# Design review: a nanobody against Leptospira ryugenii TolC

The target is the outer membrane protein TolC from Leptospira ryugenii.

Target sequence: MKIDEALQIMQSSLDSLKESEVIKVSIKVTPELVLLGKGSPFDSLGFVTLMTEMEDRMSRLTGQDIFFNIMEVSNFNIDNPFLSAQAFGEYMISLV

Starting nanobody (VHH), numbered sequentially and not by an antibody scheme: EVQLVESGGGLVQAGESLRLSCAASGSASGIRFSGWYRQPPGKQREGVAAIYGVVFTLYAESVKGRFAISKANAKNTVYLQMNSLRPEDTAVYYCKVGAGRGRYWGQGTQVTVSS

The two are predicted to dock like this:
């Protein structure tokens, strides 16, 4: 899996969440997009739902049972939580 | 293999409380994620509350201050305390557990809040 493929999984998942009205705005995935933390365009409902949606898509695409644990993302700091799309995409690549 | 048993759902009036429980049986030690999701009638499943590890919690904005996720590690059980319930909280509630490399879902418990 390459970073562009990981970002596309994120894009498809966010589009689905917009279509189902879990999030209220269309969001374009860039490497700098903030998924969690200051500057994020969606709340924790959107984030938690996004994680499950991406797990489902990634599991179908890879044939593996994928589970995301954000505590395992490189440099994740519980005292100042922050996840960019780039950092999470790199984490997704590390699972496969 | 982990199996999840959910309980505590039901029919209540607006303003009342419920406590959902999700007990993990078949004991895979090392639960690293627990969460609650709900599927309202005619809608997609959405995240409600999550706890990563022991201390990092997230809540949907619509439930902050009303719902609380907790867990009792000695019992392998996750709880969702739901206070000040509203008709819009009506949904099937599912627990989810991440353990080892797998993710596990409960069968769902109906929560119905009448006005």
């Amino acid at each position: 899996m390459k970073i562009d493929e990981a970002l596309q999984i994120m894009q498809s998942s966010l589009d689905s969440l917009k279509e189902s009205e879990v999030i209220k705005v269309s969001i374009k995935v860039t490497p700098e997009l903030v998924l969690l933390g200051k500057g994020s365009p969606f709340d924790s409902l959107g984030f938690v739902t996004l994680m499950t949606e991406m797990e489902d898509r990634m599991s179908r695409l890879t044939g593996q049972d994928i589970f995301f644990n954000i505590m395992e993302v490189s440099n994740f700091n519980i005292d100042n939580p922050f996840l960019s799309a780039q950092a999470f995409g790199e984490y997704m690549i590390s699972l496969v | 293999e982990v199996q999840l048993v959910e309980s505590g759902g039901g029919l209540v009036q607006a303003g009342e409380s419920l406590r959902l429980s999700c007990a993990a049986s078949g004991s895979a030690s090392g639960i690293r994620f627990s969460g609650w999701y709900r599927q309202p009638p005619g809608k997609q499943r959405e995240g409600v509350a999550a706890i990563y590890g022991v201390v990092f919690t997230l809540y949907a904005e619509s439930v902050k201050g009303r719902f609380a996720i907790s867990k009792a590690n000695a019992k392998n059980t996750v709880y969702l305390q739901m206070n000040s319930l509203r008709p819009e909280d009506t949904a099937v509630y599912y627990c989810k557990v991440g353990a080892g490399r797998g993710r596990y879902w409960g069968q769902g418990t109906q929560v119905t809040v009448s006005s």

Every structure and effect described here is a computed prediction, with no laboratory measurement behind it.

## Trial 1: R32T and F33Y

Both substitutions fall in the binder's CDR1, where Arg32 forms a salt bridge with target Glu72 and Phe33 rests against target Phe67. The binding prediction for the pair is a gain, and this variant becomes the working design.

Thr32 gives up the salt bridge and only grazes target Phe67 and Asn69, while Tyr33 keeps an aromatic ring on Phe67. That salt bridge seems dispensable, but the contacts do not explain the gain, and neither substitution can be credited alone.

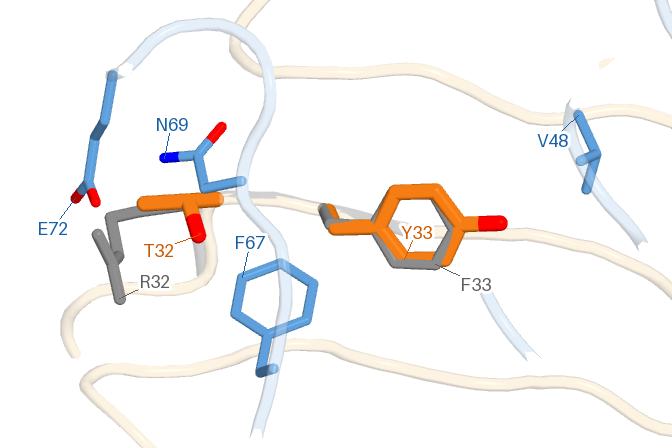
R32T and F33Y near target Val48, Phe67, Asn69 and Glu72, with old side chains in gray, new ones in orange and target residues in blue. Each close-up shows one of several predicted models, with close polar atoms joined by dashes; the text goes by what most predictions agree on, which may be fewer bonds.

## Trial 2: F56H and L58I

In CDR2, binder Phe56 lies against target Leu36, Ile70, Phe76, Ile78 and Pro81, and binder Leu58 meets target Ser44, Phe47 and Val48. Engineered into the working design, F56H and L58I are predicted to loosen binding greatly.

The variant cannot be placed reliably on the target and is dropped. Histidine is probably too small and polar for this hydrophobic patch, and isoleucine branches closer to the backbone than leucine, so either change could be responsible.

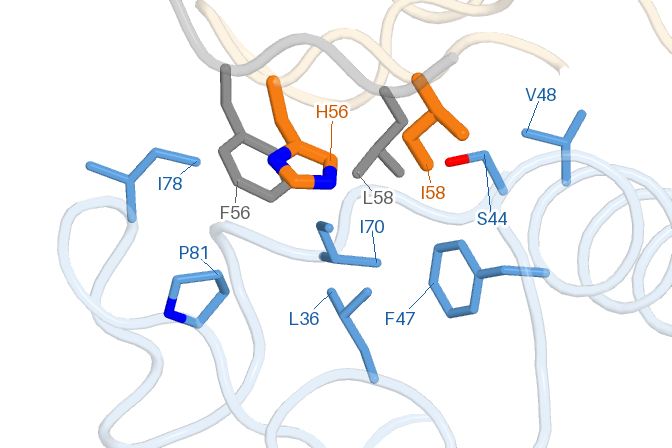
F56H and L58I with target Leu36, Ser44, Phe47, Val48, Ile70, Ile78 and Pro81.

## Trial 3: R101H

Arg101, in the binder's CDR3, makes a hydrogen bond to target Gln64. R101H appears to impair predicted binding, so arginine stays.

His101 loses that bond and only brushes target Asp65 and Phe67. The shorter, mostly uncharged side chain likely lacks arginine's reach toward polar partners.

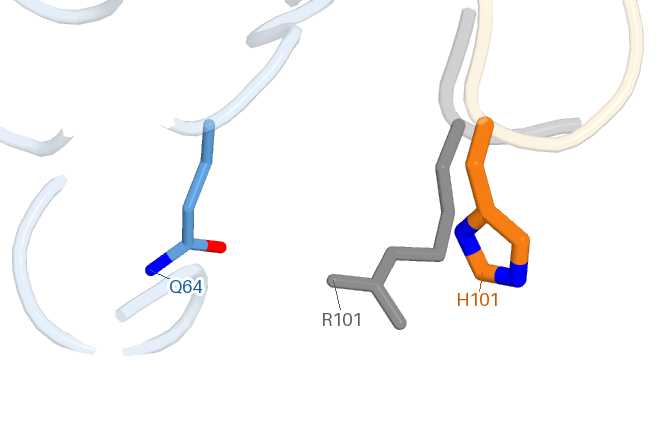
R101H beside target Gln64.

## Trial 4: A50L and R101Y

Binder Ala50 in CDR2 sits against target Val48, while binder Arg101 hydrogen-bonds to target Gln64. The variant carrying A50L and R101Y is expected to bind the target far worse and is set aside.

No dependable model of the complex emerges. Leucine may crowd target Val48, and tyrosine removes a flexible, positively charged group, but this trial cannot separate the two effects.

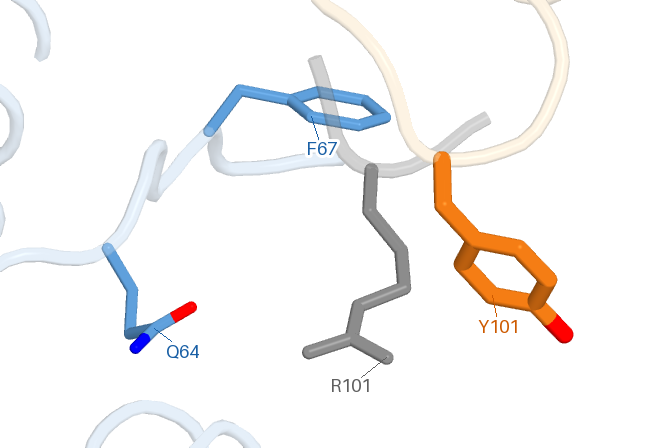
R101Y with target Gln64 and Phe67.

## Trial 5: Y33R

The ring of binder Tyr33 in CDR1 leans on target Phe67. In the Y33R variant, the modelled interaction is severely weakened, and tyrosine is retained.

The binder's placement is too uncertain to assign contacts to Arg33. Both phenylalanine and tyrosine here engage target Phe67, which suggests that a flexible, charged chain is a poor replacement for an aromatic ring.

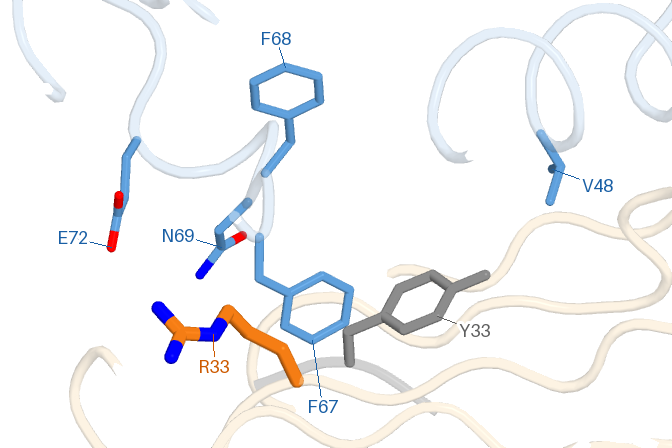
Y33R among target Val48, Phe67, Phe68, Asn69 and Glu72.

## Trial 6: A50G

This substitution removes the methyl group of binder Ala50, which touches target Val48. The computed binding call for A50G is a loss, so the working design keeps alanine.

Gly50 has no consistent contact with the target. The methyl probably fills a small space at the interface, and glycine may also make the local backbone more flexible.

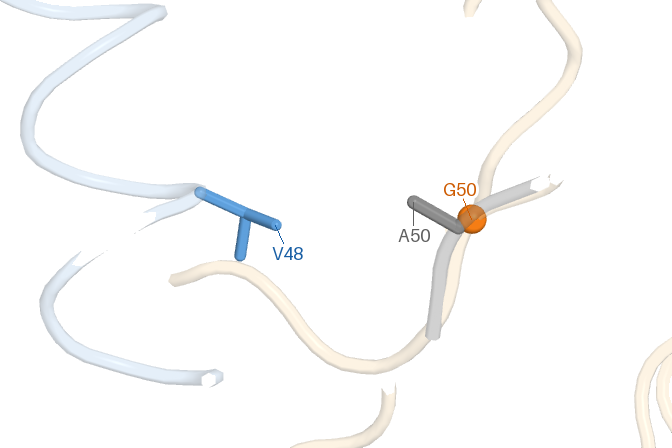
A50G next to target Val48.

## Trial 7: A50W

Here the same small binder side chain against target Val48 gives way to a large indole. Built into the working design, A50W loosens predicted binding sharply and is discarded.

The model settles on no trustworthy binding arrangement. A likely reason is that tryptophan cannot fit the space alanine occupies and holds the two surfaces apart.

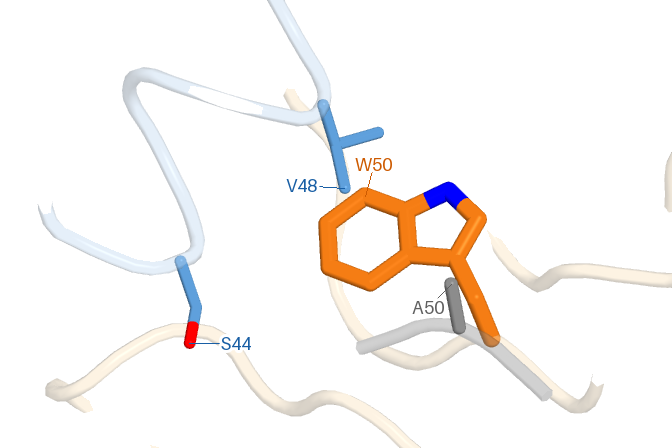
A50W with target Ser44 and Val48.

## Trial 8: Y52I and G98L

Binder Tyr52 in CDR2 covers target Ile70 and Met71, and binder Gly98 in CDR3 makes marginal contact with target Phe67. Together, Y52I and G98L appear to impair computed binding severely, and neither is kept.

The complex is too uncertain for new contacts to be read. Isoleucine may fail to replace the broad ring, or leucine may intrude where glycine leaves room; the cause remains unresolved.

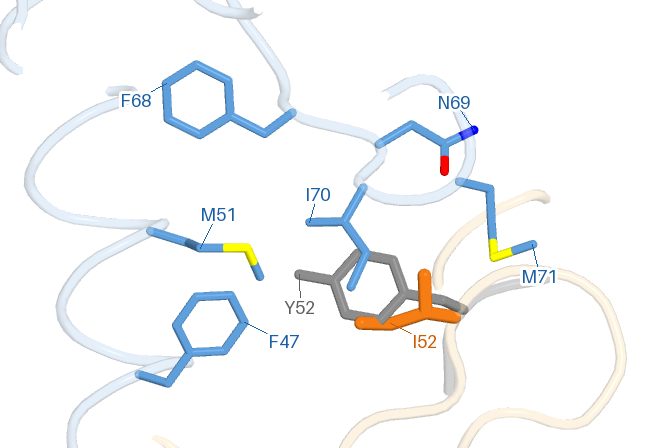
Y52I with target Phe47, Met51, Phe68, Asn69, Ile70 and Met71.

## Trial 9: Y33L and F56Y

Two binder aromatics change: Tyr33, which contacts target Phe67, and Phe56, which occupies the patch of target Leu36, Ile70, Phe76, Ile78 and Pro81. The prediction is that this variant binds far worse, leaving the working design unchanged.

Leu33 holds no stable target contact. Tyr56 still meets target Leu36, Ile78 and Pro81 but loses Ile70 and Phe76, and binder Arg103 stops packing against target Asp56. Leucine may lack the ring's reach, and the added hydroxyl may suit the nonpolar patch poorly, though their shares of the loss are unknown.

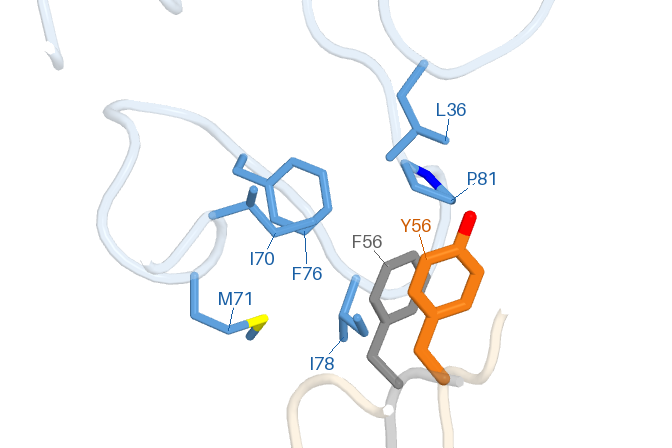
F56Y with target Leu36, Ile70, Met71, Phe76, Ile78 and Pro81.

## Trial 10: G98R and R101Y

In the binder's CDR3, Gly98 skims target Phe67 and Arg101 hydrogen-bonds to target Gln64. With G98R and R101Y, the predicted interaction is greatly weakened, and the pair is dropped.

Arg98 now lies against target Phe67, while Tyr101 only just reaches target Asp65. Elsewhere, binder Tyr59 gains a backbone hydrogen bond to target Ser44, but binder Tyr52, Leu58 and Arg103 lose their packing against target Met71, Ser44 and Asp56, respectively. Such scattered changes suggest that the pair shifts how the whole binder sits, at the expense of established contacts.

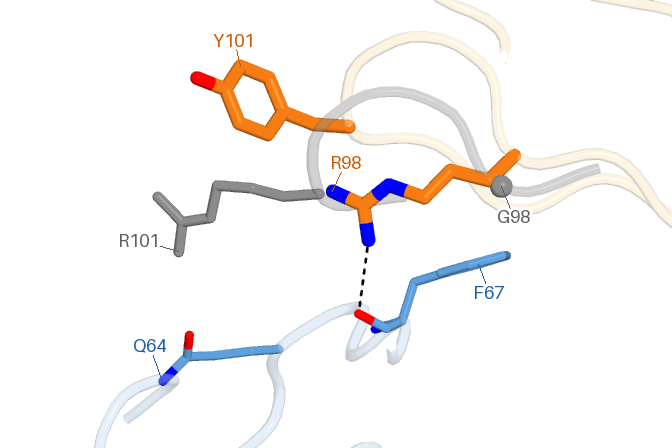
G98R and R101Y near target Gln64 and Phe67.

## Trial 11: Y59S

Binder Tyr59 in CDR2 makes only light contact with target Ser44 and Leu45. The binding prediction for Y59S is a loss, so tyrosine remains.

Ser59 still brushes target Ser44 but no longer reaches Leu45. So small a contact change hardly explains the result; the ring may also help support the neighboring binder residues.

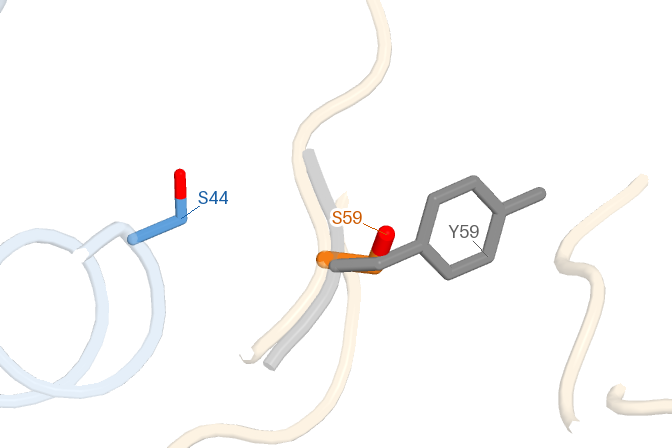
Y59S beside target Ser44.

## Trial 12: A50L

Leucine again replaces binder Ala50 against target Val48, this time as the only substitution. Introduced into the working design, A50L is computed to loosen binding greatly and is not carried forward.

Again there is no reliable bound structure. A50L alone is thus enough to produce a loss like that of trial 4, leaving the effect of R101Y unknown. With glycine worse and both leucine and tryptophan far worse, the space appears to suit a methyl group and little more.

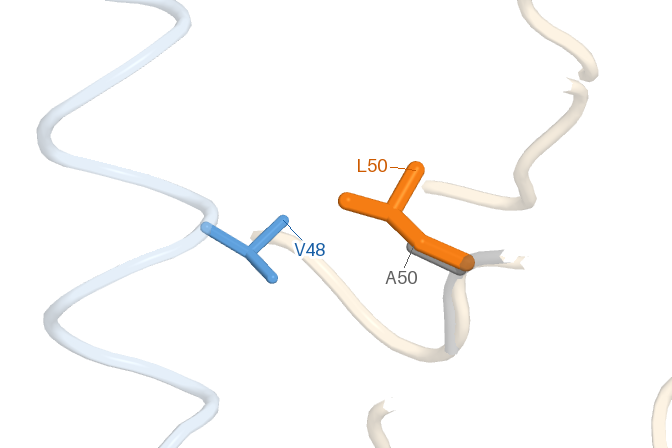
A50L next to target Val48.

## Trial 13: Y52R

Binder Tyr52 lays its ring across target Ile70 and Met71. Y52R appears to impair modelled binding drastically, and tyrosine stays.

The prediction cannot position this variant with confidence. Putting a charge against these nonpolar side chains is probably costly, as is giving up the flat ring. A need for the ring would also fit trial 8, although Y52I has a partner there.

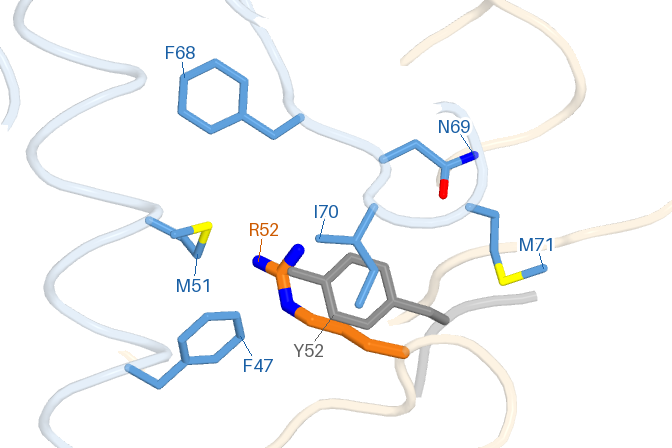
Y52R among target Phe47, Met51, Phe68, Asn69, Ile70 and Met71.

## Trial 14: G102P

Gly102 in the binder's CDR3 lightly touches target Asp65 and Phe67. The G102P variant is expected to bind the target worse and is set aside.

Pro102 keeps only a faint contact with target Asp65, and the adjacent binder Arg103 loses its packing against target Asp56. Proline restricts the backbone and may bend the loop unfavorably while offering nothing to the nearby carboxylate.

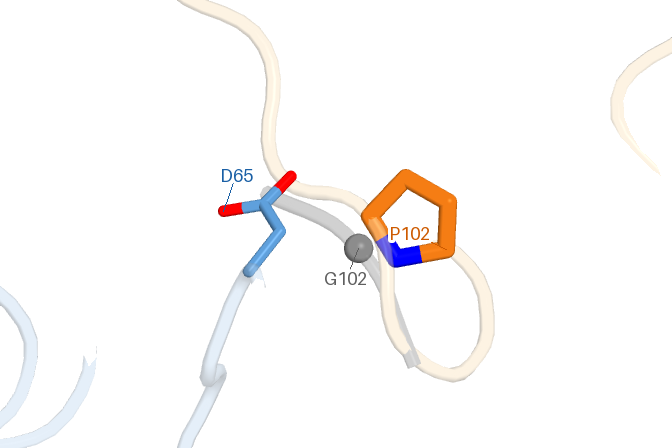
G102P beside target Asp65.

## Trial 15: L58F

Binder Leu58 in CDR2 nestles against Ser44, Phe47 and Val48 on a target helix. In the L58F variant, the computed interaction is much weaker, so leucine is kept.

No credible placement is available to show what Phe58 touches. Since phenylalanine is also hydrophobic, its size and rigidity are the likelier problem. A close fit to leucine's shape would agree with trial 2 as well, though that trial does not isolate L58I.

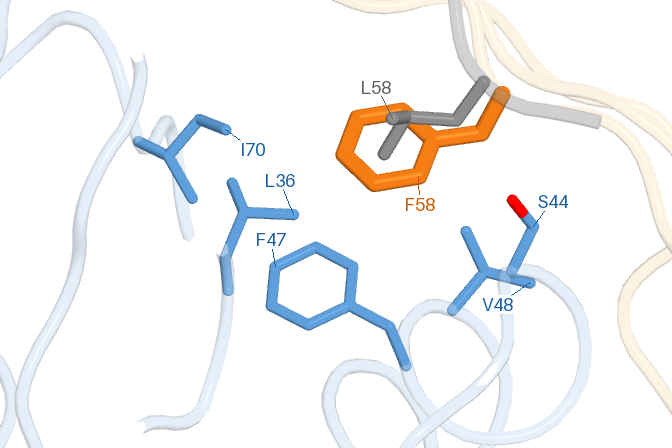
L58F with target Leu36, Ser44, Phe47, Val48 and Ile70.

## Trial 16: A28T

Ala28 in the binder's CDR1 has no persistent contact with the target. The predicted binding call for A28T is a gain, and it joins R32T and F33Y in the working design.

Thr28 makes no lasting contact either, so the interface offers no direct explanation. An effect on the shape of CDR1 is possible but unproven.

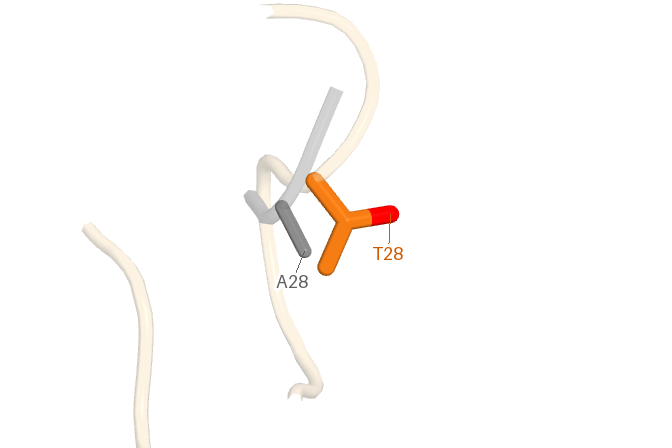
A28T, with no target residue near enough to be drawn.

## Trial 17: G102R

Binder Gly102, in glancing contact with target Asp65 and Phe67, now receives a long, positively charged side chain. Engineered into the working design, G102R is predicted to tighten binding and is carried forward.

Arg102 rests against target Asp65 and forms a salt bridge with it. Binder Lys96 gains packing against target Phe67, and binder Arg101 gains a salt bridge to target Glu72 while losing a hydrogen bond to the backbone of target Leu95. Charge pairing likely drives the gain, perhaps helped by a resettling of CDR3. The loss with proline therefore probably reflects its constrained backbone more than any need for glycine.

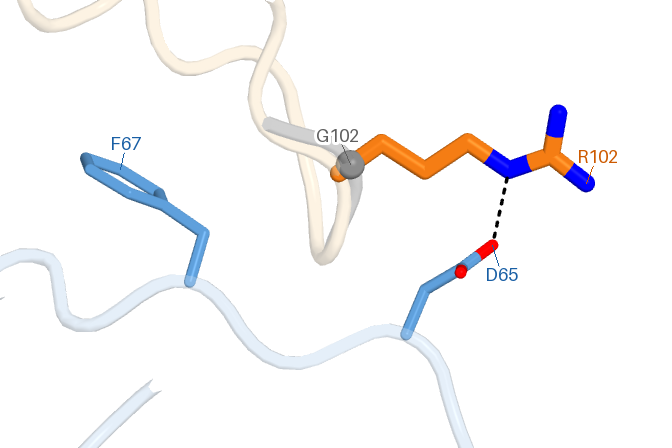
G102R with target Asp65 and Phe67.

## The final design and what the target favors

The best design carries A28T, R32T, F33Y and G102R. Its predicted binding is far better than that of the starting nanobody, and its interface is modelled with confidence.

Final sequence: EVQLVESGGGLVQAGESLRLSCAASGSTSGITYSGWYRQPPGKQREGVAAIYGVVFTLYAESVKGRFAISKANAKNTVYLQMNSLRPEDTAVYYCKVGAGRRRYWGQGTQVTVSS

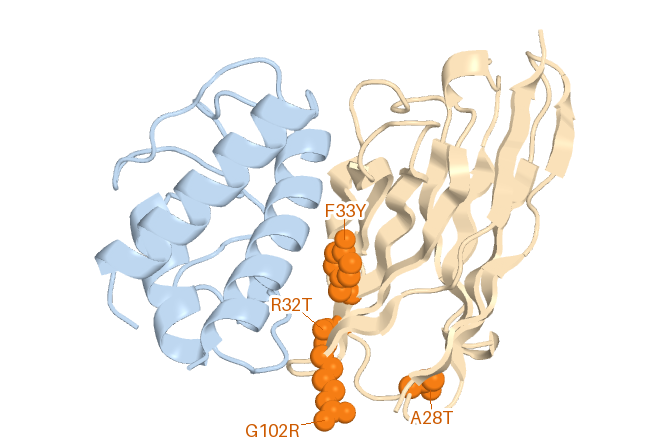
The whole final complex, with the target in pale blue, the binder in pale orange and side chains that differ from the start as orange spheres.

The predictions favor closely fitted aromatic and aliphatic side chains over the target's nonpolar surface. These are a ring at binder position 33 against target Phe67, tyrosine at 52 across target Ile70 and Met71, and leucine at 58 against target Ser44, Phe47 and Val48. Binder Phe56 fills the patch of target Leu36, Ile70, Phe76, Ile78 and Pro81, although it is only varied in paired substitutions. Alanine is the best residue tried at binder position 50, even though it is not among the final model's main contacts.

In CDR3, the predictions favor long, positive side chains facing the target's acidic residues. Binder Lys96 pairs with target Glu55, Arg101 with Glu72, Arg102 with Asp65, and Arg103 with Glu55 and Asp56. The backbone of binder Arg101 also hydrogen-bonds to that of target Ile66 and Phe67.

The binder's framework adds contacts that no trial tests: Tyr37 with target Val48 and Thr52, Gln44 with target Ser20, Glu46 and Ala60 with target Leu45, the Gly47 backbone with target Thr49, and Trp105 with target Thr52.

On the binder, the predictions argue against arginine at 33 or 52, glycine or bulky residues at 50, phenylalanine at 58, serine at 59, histidine at 101 and proline at 102. Enlarging Gly98 is suspect, but only on paired evidence. Overall, they favor keeping the CDR2 packing intact, retaining Thr28, Thr32 and Tyr33, and placing positive charge where CDR3 can reach a target carboxylate.